Client: I have two sequences: the target, and a nanobody (VHH) to improve against it.
Target, UPF0147 protein Ferp_1430 from Archaea: MNEALKNALDILNKIIHDDSVPRNVRRVASEIKEELSSGENIAVKAATAISTLEELSADPNLPMHVRTMIWNLTSQLERLAVE
Starting nanobody: QVQLVESGGGSVQAGGSLRLSCAASGVTSSNLDMGWFRQAPGKQREFVAAISMSDGSTYYADSVKGRFTITRDNAKNTMYLQMDSLKPEDTAVYYCNALVLGSGPQRGTYWGQGTQVTVSS

Predicted complex (target, then binder):
Amino acid sequence: MNEALKNALDILNKIIHDDSVPRNVRRVASEIKEELSSGENIAVKAATAISTLEELSADPNLPMHVRTMIWNLTSQLERLAVE
Amino acid sequence: QVQLVESGGGSVQAGGSLRLSCAASGVTSSNLDMGWFRQAPGKQREFVAAISMSDGSTYYADSVKGRFTITRDNAKNTMYLQMDSLKPEDTAVYYCNALVLGSGPQRGTYWGQGTQVTVSS
């Protein structure tokens, strides 16, 4: 498994299972995890995920640790989106 | 234009200390998070620490909790990373980054050029 993909999936799992993360963010994380787990069109799926996550992370009402988790996730997805 | 400038990197023996700085220029909003990522040779970039420039709240990666302290100086739009009890595993290029929050024209993420930290055993 690509190390960036492994790291992205690990962060996604942490988000999904963290009850302090708002439900809408956990749902988006679950959808992204499902898309990336298919193994197909990873670069396109990563680019789409980055767009969604950038909109979520700019919300000043999200808890700081949630914004930071998204920031770290986006950094891994950027590696995957590059072909 | 938003620009991030890192400084303070260098070489130190294990157990020693370094202080990194990152100054943000060109930012017109106080709704700003700043943080540090690092990348060791052959490794993935990893999150280190972040601070909200608006309310001062902080978040740390588990690997650095208790050893690293992130702080801010809002007058200078600058954040600092005090790195104590350094280990050879902390050797990496440290990247300053910023996230401008909200819906303004500067919204989004920004990265600095990186500063090298080398910890010798």
């Amino acid at each position: 498994m690509n190390e960036a993909l492994k790291n992205a999936l690990d962060i996604l799992n942490k988000i999904i299972h963290d009850d302090s993360v708002p439900r809408n963010v956990r749902r988006v994380a679950s959808e992204i995890k499902e898309e990336l787990s298919s193994g197909e069109n990873i670069a396109v799926k990563a680019a789409t995920a980055i767009s969604t996550l950038e909109e979520l992370s700019a919300d000043p009402n999200l808890p700081m640790h949630v914004r930071t988790m998204i920031w770290n996730l986006t950094s891994q997805l950027e590696r995957l989106a590059v072909e | 234009q938003v620009q991030l400038v890192e400084s303070g990197g260098g070489s130190v023996q294990a157990g020693g200390s370094l202080r990194l700085s990152c100054a943000a220029s060109g930012v017109t909003s106080s709704n700003l998070d700043m943080g540090w990522f690092r990348q060791a040779p052959g490794k993935q970039r990893e999150f280190v620490a972040a601070i909200s420039m608006s309310d001062g709240s902080t978040y740390y990666a588990d690997s650095v909790k208790g050893r690293f302290t992130i702080t801010r100086d809002n007058a200078k739009n600058t954040m600092y990373l005090q790195m104590d009890s350094l280990k050879p595993e902390d050797t990496a290029v440290y990247y300053c980054n910023a996230l401008v929050l909200g819906s303004g024209p500067q919204r989004g993420t920004y990265w600095g050029q990186g500063t090298q930290v080398t910890v010798s055993s």
What does the site look like?

Consultant: It is mostly helical. The target offers greasy surface at M64, W71, A58 and P60, a positive charge at R67, acidic E54 nearby, and a more polar stretch through T68, N72, Q76 and R79. On the binder, framework residues F37 and F47 rest against W71, N72 and T68, while Q44 and R45 hydrogen-bond to R79 and Q76. D33 in CDR1 forms a salt bridge with R67, and CDR3 lays L99 and L101 over the S57–R67 stretch. Everything here, structures and outcomes alike, is computed: a model's judgement of the interface, not a laboratory measurement, settles each answer.

Client: Start with CDR2. Should I expect S52T to boost binding?

Consultant: No, expect a large decline, by the prediction. S52 only grazes the target's M64 and R67 in the parent. With threonine, the model no longer settles on a reliable binding arrangement, so there are no contacts to explain the fall. The parent stays as it is.

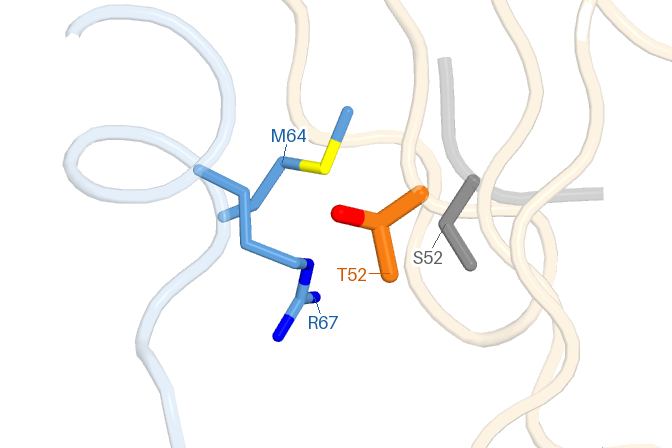
Close-up of S52T near target residues M64 and R67, with the old side chain gray, the new one orange and the target blue. These views use one predicted model apiece and draw its polar contacts as dashes; some don't hold up in repeat predictions, and the text doesn't count them.

Client: Now the far end of CDR3. Characterise the effect of T109Y on binding to the target.

Consultant: Favourable: binding is predicted to improve. T109 has only a slight touch on W71. Y109 lies against W71 and E54 and hydrogen-bonds to the target's S57. A likely reason is that tyrosine brings both an aromatic ring and a hydroxyl where threonine is too small to reach much. T109Y joins the parent.

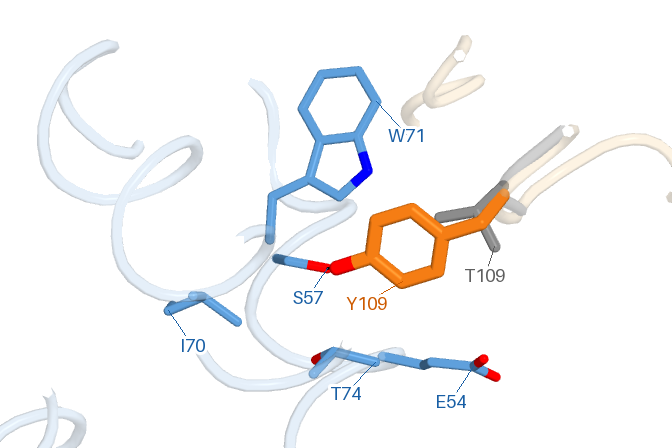
Close-up of T109Y beside target residues E54, S57, I70, W71 and T74.

Client: Two neighbours in CDR1 next. Can M34N/G35S be regarded as beneficial for engagement of the target?

Consultant: No, it is detrimental, with a large predicted loss. Both parent residues make only marginal contact with W71, and the variant yields no dependable pose to compare. Placing two polar side chains here may disturb the loop, but the pair can't be separated. The parent is unchanged.

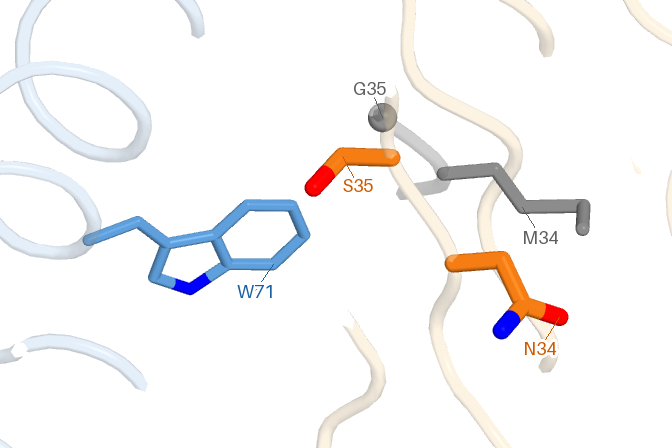
Close-up of M34N/G35S near target residue W71.

Client: Should I expect D33F/L99I, one replacement in CDR1 and one in CDR3, to boost binding?

Consultant: No, expect a steep decline, as modelled. In the parent, D33 pairs with R67 and touches M64 and W71, while L99 sits against W71 and the target's S57. The variant has no trustworthy pose. Phenylalanine cannot keep the charge pairing with R67, which may matter, though the share of each replacement is unknown. Neither is kept.

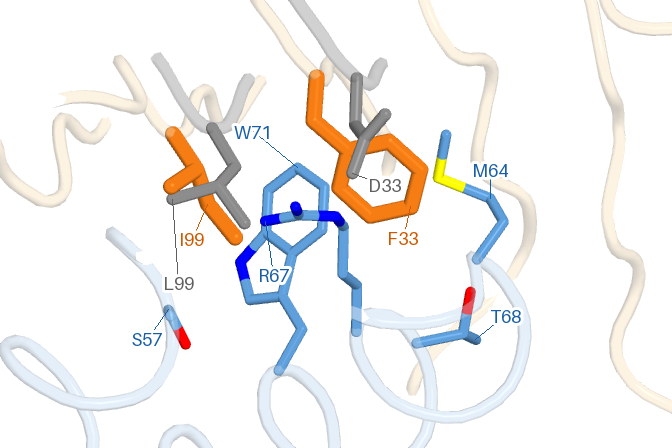
Close-up of D33F/L99I around target residues S57, M64, R67, T68 and W71.

Client: The parent now carries Y109, so S52T deserves another look. Characterise its effect on binding to the target.

Consultant: Unfavourable: binding is predicted to suffer, though less severely than before. This time T52 gains a hydrogen bond to R67, and W111 of the binder reaches S75. Against that, the binder's own S57 lets go of M64. Those contacts don't clearly account for the loss. The parent keeps S52.

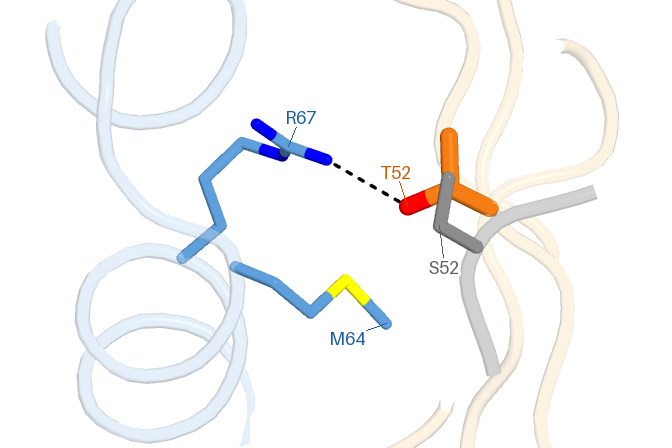
Close-up of S52T on the Y109 parent, near target residues M64 and R67.

Client: On to the middle of CDR3. Can L101H be regarded as beneficial for engagement of the target?

Consultant: No, the prediction has it as detrimental. L101 covers A58, P60 and R67; H101 keeps only R67, and neighbouring L99 loses the target's S57. Histidine is more polar than leucine, which probably suits the greasy A58–P60 patch less well. L101 stays.

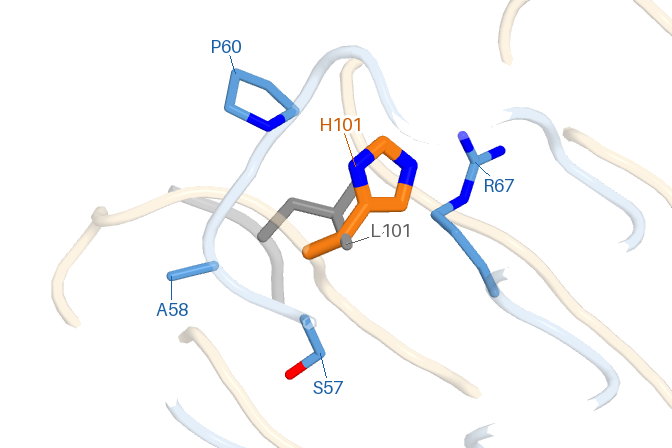
Close-up of L101H beside target residues S57, A58, P60 and R67.

Client: Should I expect L101A to boost binding?

Consultant: No, expect a decline, on the model's evidence. A101 still meets A58 but no longer reaches P60 or R67. Contacts elsewhere thin out too: F37 with S75, Q44 with A4, and the binder's S57 with M64. Alanine is probably just too small to fill the space. The parent still holds L101.

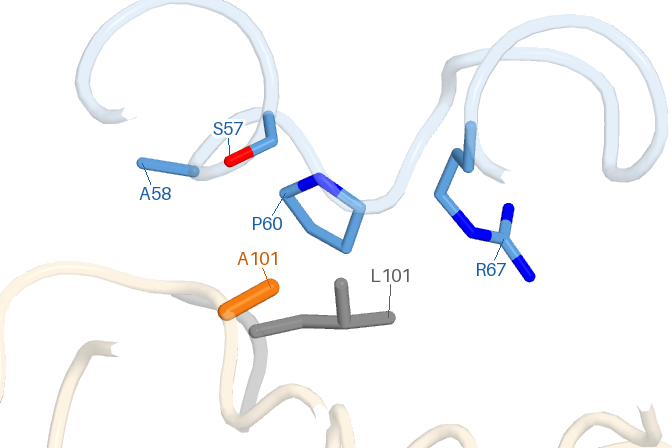
Close-up of L101A beside target residues S57, A58, P60 and R67.

Client: Back to CDR2. Characterise the effect of I51E on binding to the target.

Consultant: Unfavourable: a large predicted loss. I51 makes only a glancing contact with M64, and the variant gives no pose worth reading. Swapping a greasy side chain for a charged one may upset the loop itself, but the contacts cannot confirm that. I51 remains.

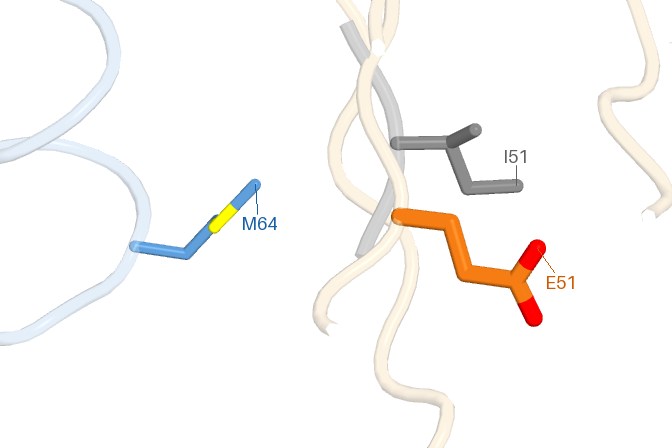
Close-up of I51E near target residue M64.

Client: Can L101R be regarded as beneficial for engagement of the target?

Consultant: No, it is predicted to be detrimental. R101 gives up A58 and P60 and lies against R67, placing two positive charges side by side. That repulsion is a plausible cause. W111 gains S75 and a hydrogen bond to E78, but D33 and the binder's S57 both lose M64, and Q44 loses A4. The parent does not change.

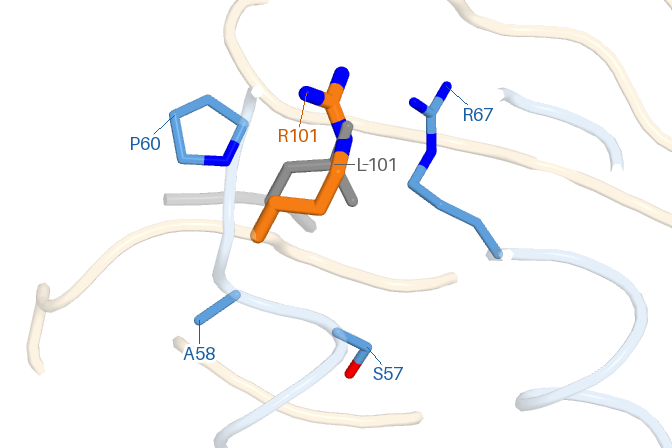
Close-up of L101R beside target residues S57, A58, P60 and R67.

Client: At the start of CDR3, should I expect N97G to boost binding?

Consultant: Yes, a boost is likely, according to the prediction. N97 rests against W71, whereas G97 hardly meets it. W111 takes up contact with W71 instead, while D33 loses its touch on M64 and W71. Having no side chain, glycine may leave room for the larger aromatic. N97G is carried forward.

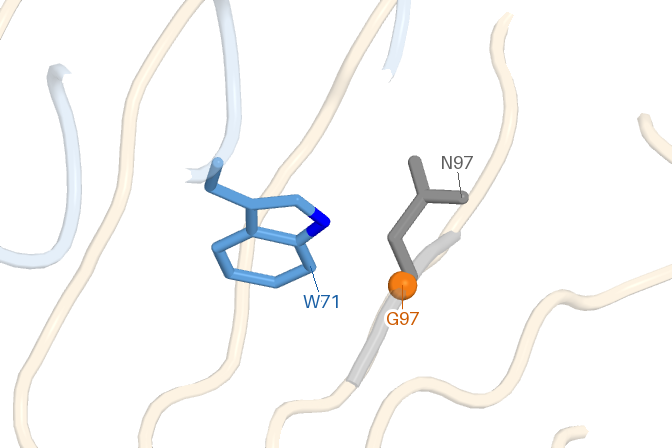
Close-up of N97G near target residue W71.

Client: Characterise the effect of T58V, in CDR2, on binding to the target.

Consultant: Neutral: binding is predicted to be essentially unaltered. T58 and V58 alike make only a marginal contact with M64. The two side chains are similar in size, and with so little contact the change in polarity has little to act on. The parent keeps T58.

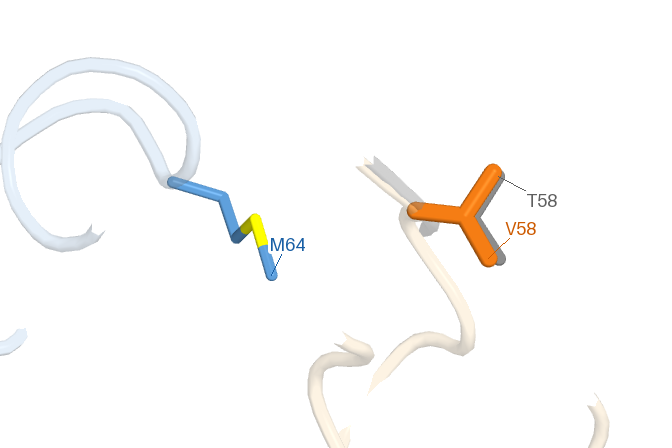
Close-up of T58V near target residue M64.

Client: Here is a pair across two loops. Can S52T/L101Y be regarded as beneficial for engagement of the target?

Consultant: Yes, it is beneficial, as predicted. T52 hydrogen-bonds to R67, and Y101 covers P60 and R67, though not A58. Y59 adds M64, and the backbone of Q44 bonds to E3. In exchange, L99 loses the target's S57, and Y109 loses both E54 and its bond to S57. Tyrosine's ring may suit the P60–R67 surface, but the pair was not split on this parent. Both replacements are carried forward.

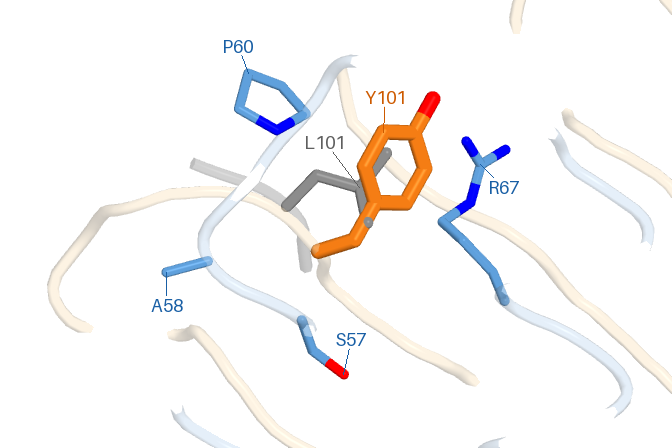
Close-up of L101Y, from the S52T/L101Y variant, beside target residues S57, A58, P60 and R67.

Client: With R67 so close, should I expect Y101E to boost binding?

Consultant: No, expect a large decline, in the model's view. That is surprising on contacts alone: E101 forms a salt bridge with R67 and touches A58 and P60, Y109 regains its bond to the target's S57, and W111 reaches S75. The only listed loss is Q44's backbone bond to E3. The contacts don't explain so large a drop. Y101 stays.

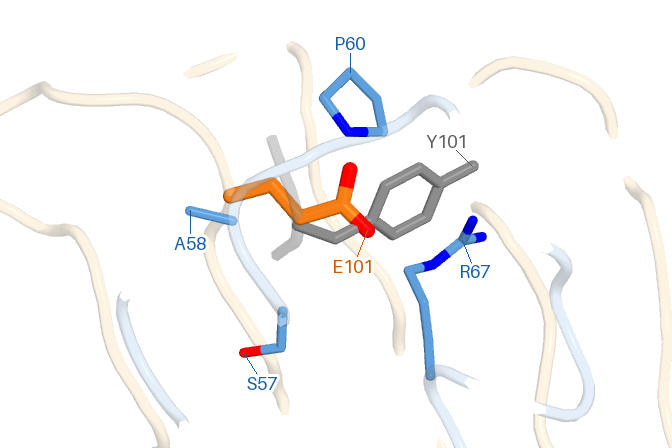
Close-up of Y101E beside target residues S57, A58, P60 and R67.

Client: Characterise the effect of A50I/Y109T, in CDR2 and CDR3, on binding to the target.

Consultant: Unfavourable: binding is predicted to suffer badly. I50 gains fuller contact with M64, T68 and W71, where A50 barely reaches. T109 keeps W71 but drops T74, and Q44 again loses E3. Losing the tyrosine ring may contribute, but the two replacements come together, so neither can be blamed alone. The parent is retained.

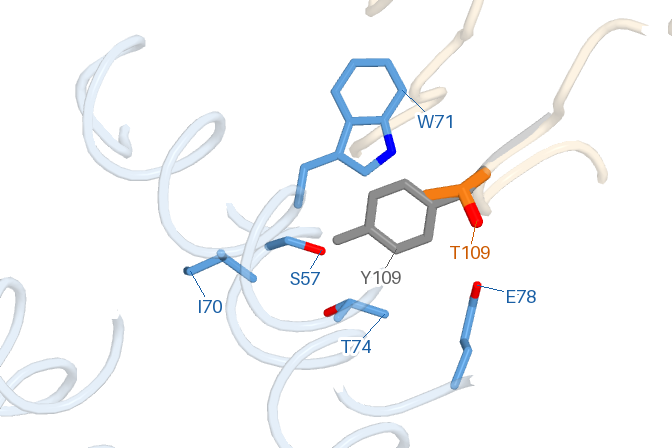
Close-up of Y109T, from the A50I/Y109T variant, near target residues S57, I70, W71, T74 and E78.

Client: The parent has changed since T58V came up. Can it now be regarded as beneficial for engagement of the target?

Consultant: No, it is inconsequential, again by prediction. The contact with M64 is marginal before and after, which fits a position where this swap matters little. T58 stays for now.

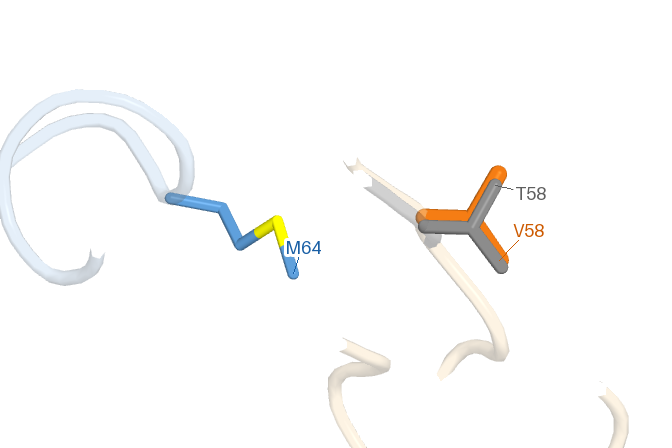
Close-up of T58V on the updated parent, near target residue M64.

Client: Should I expect T52Q/V100L/Y109F to boost binding?

Consultant: No, expect no real change in predicted binding. Q52 keeps the hydrogen bond to R67, and residue 100 has no steady target contact either way. F109 holds W71 and T74 and adds E54; Y101 gains A58, while Q44 loses E3. The retained aromatic ring and polar group may be why little shifts. None of the three is adopted.

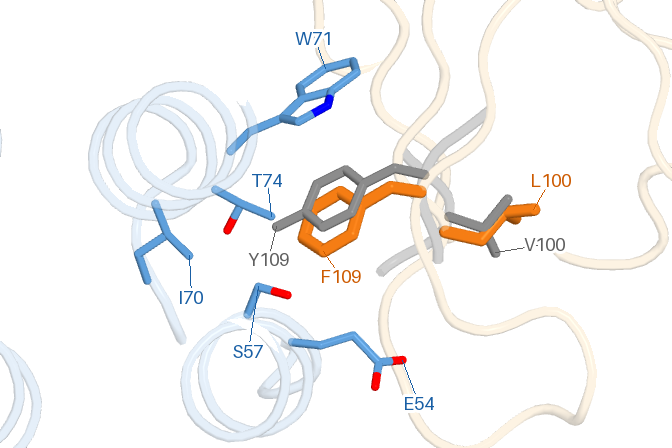
Close-up of V100L and Y109F, from the T52Q/V100L/Y109F variant, near target residues E54, S57, I70, W71 and T74.

Client: Characterise the effect of T52D on binding to the target.

Consultant: Neutral: binding is predicted to stay about level. D52 turns the hydrogen bond with R67 into a salt bridge, and Y101 adds a hydrogen bond to R67, but Q44 loses E3. R67 already pairs with D33, so a second acid may add little. T52 remains in the parent.

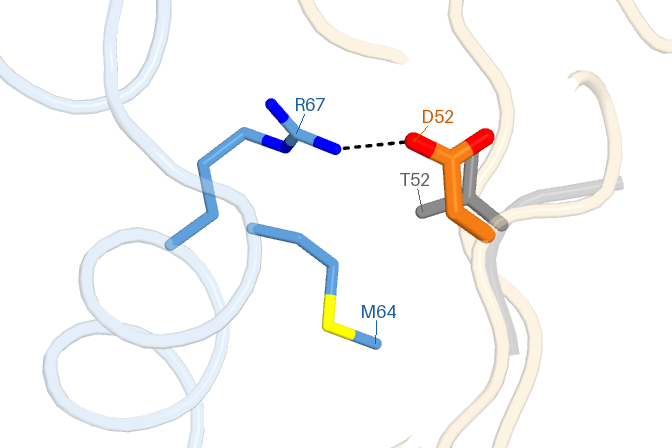
Close-up of T52D near target residues M64 and R67.

Client: Can S30D/T58V/L99R, spanning all three CDRs, be regarded as beneficial for engagement of the target?

Consultant: Yes, the model predicts a benefit. L99 only meets W71 in the parent. R99 keeps W71, forms a salt bridge with E54, and hydrogen-bonds to that residue's backbone and to the target's S57. R107 also pairs with E54, and Y101 gains A58 and a bond to R67. Residue 30 has no steady contact, and T58V is neutral alone on earlier parents. Opposite charges at 99 and E54 are the likeliest reason, though L99R is not isolated. All three are carried forward.

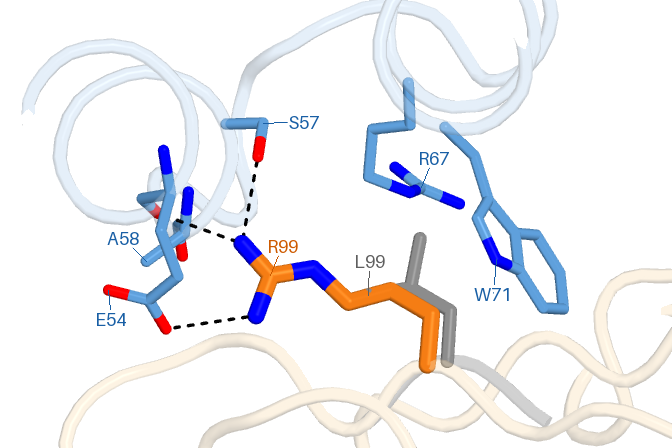
Close-up of L99R, from the S30D/T58V/L99R variant, near target residues E54, S57, A58, R67 and W71.

Client: Should I expect Y101W to boost binding?

Consultant: No, expect a decline, as computed. W101 keeps P60 and R67 but loses A58 and the hydrogen bond to R67. R99 also loses its contacts with E54. Tryptophan is bulkier and lacks tyrosine's hydroxyl, which may explain part of this. Y101 stays.

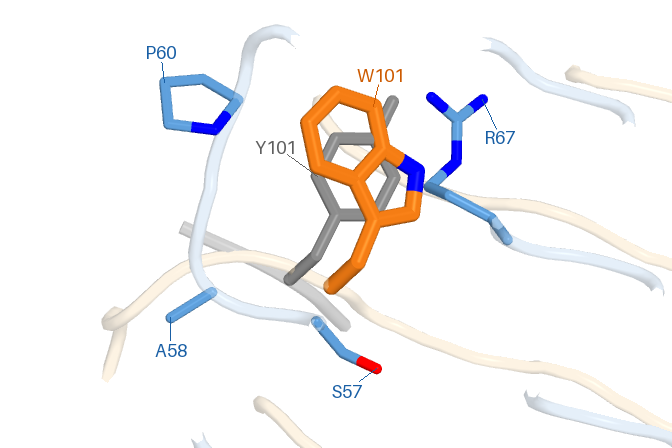
Close-up of Y101W beside target residues S57, A58, P60 and R67.

Client: Which design stands as the overall best?

Consultant: The parent that includes S30D/T58V/L99R. Against the start it carries S30D, S52T, T58V, N97G, L99R, L101Y and T109Y, and its predicted binding is far better.
Final nanobody: QVQLVESGGGSVQAGGSLRLSCAASGVTSDNLDMGWFRQAPGKQREFVAAITMSDGSVYYADSVKGRFTITRDNAKNTMYLQMDSLKPEDTAVYYCGARVYGSGPQRGYYWGQGTQVTVSS

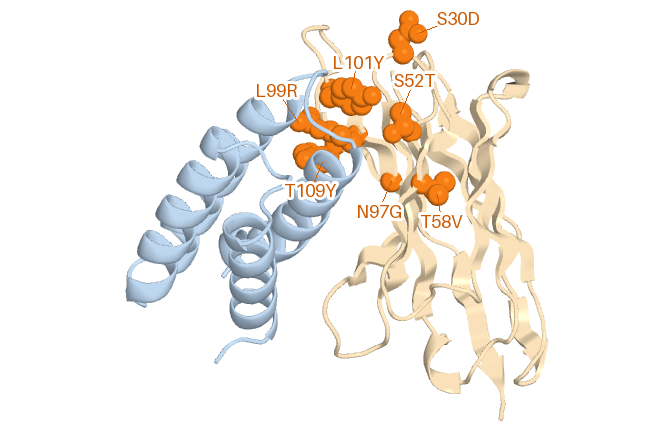
The whole final complex, with the target pale blue, the binder pale orange and the side chains that differ from the start shown as orange spheres.

Client: So what does this target want from a binder?

Consultant: The predictions favor an aromatic residue at 101, over P60 and R67. Tyrosine does best there, although it arrives together with S52T. Alanine, histidine and arginine do worse than leucine, and glutamate and tryptophan do worse than tyrosine.

At 109, tyrosine beats threonine on its own, giving W71 a ring to rest against. At 97, glycine beats asparagine. At 99, arginine looks well matched to E54, with the caveat that it is tested only in company.

For R67, keep D33, whose only tested replacement comes paired with L99I and fails. A polar side chain at 52 can also reach R67, but the value of threonine depends on the parent: it hurts twice alone and appears in a gain only alongside L101Y. Glutamine, tested in company, and aspartate change little.

F37, Q44, R45 and F47 hold the framework side of the interface throughout, and R107 joins at E54; none is varied, so keeping them is the cautious choice.

Avoid a positive charge at 101 beside R67, an acid at 51, and the polar pair at 34 and 35. Position 58 tolerates threonine or valine. Above all, don't count contacts alone: Y101E gains a salt bridge and is still predicted to bind far worse.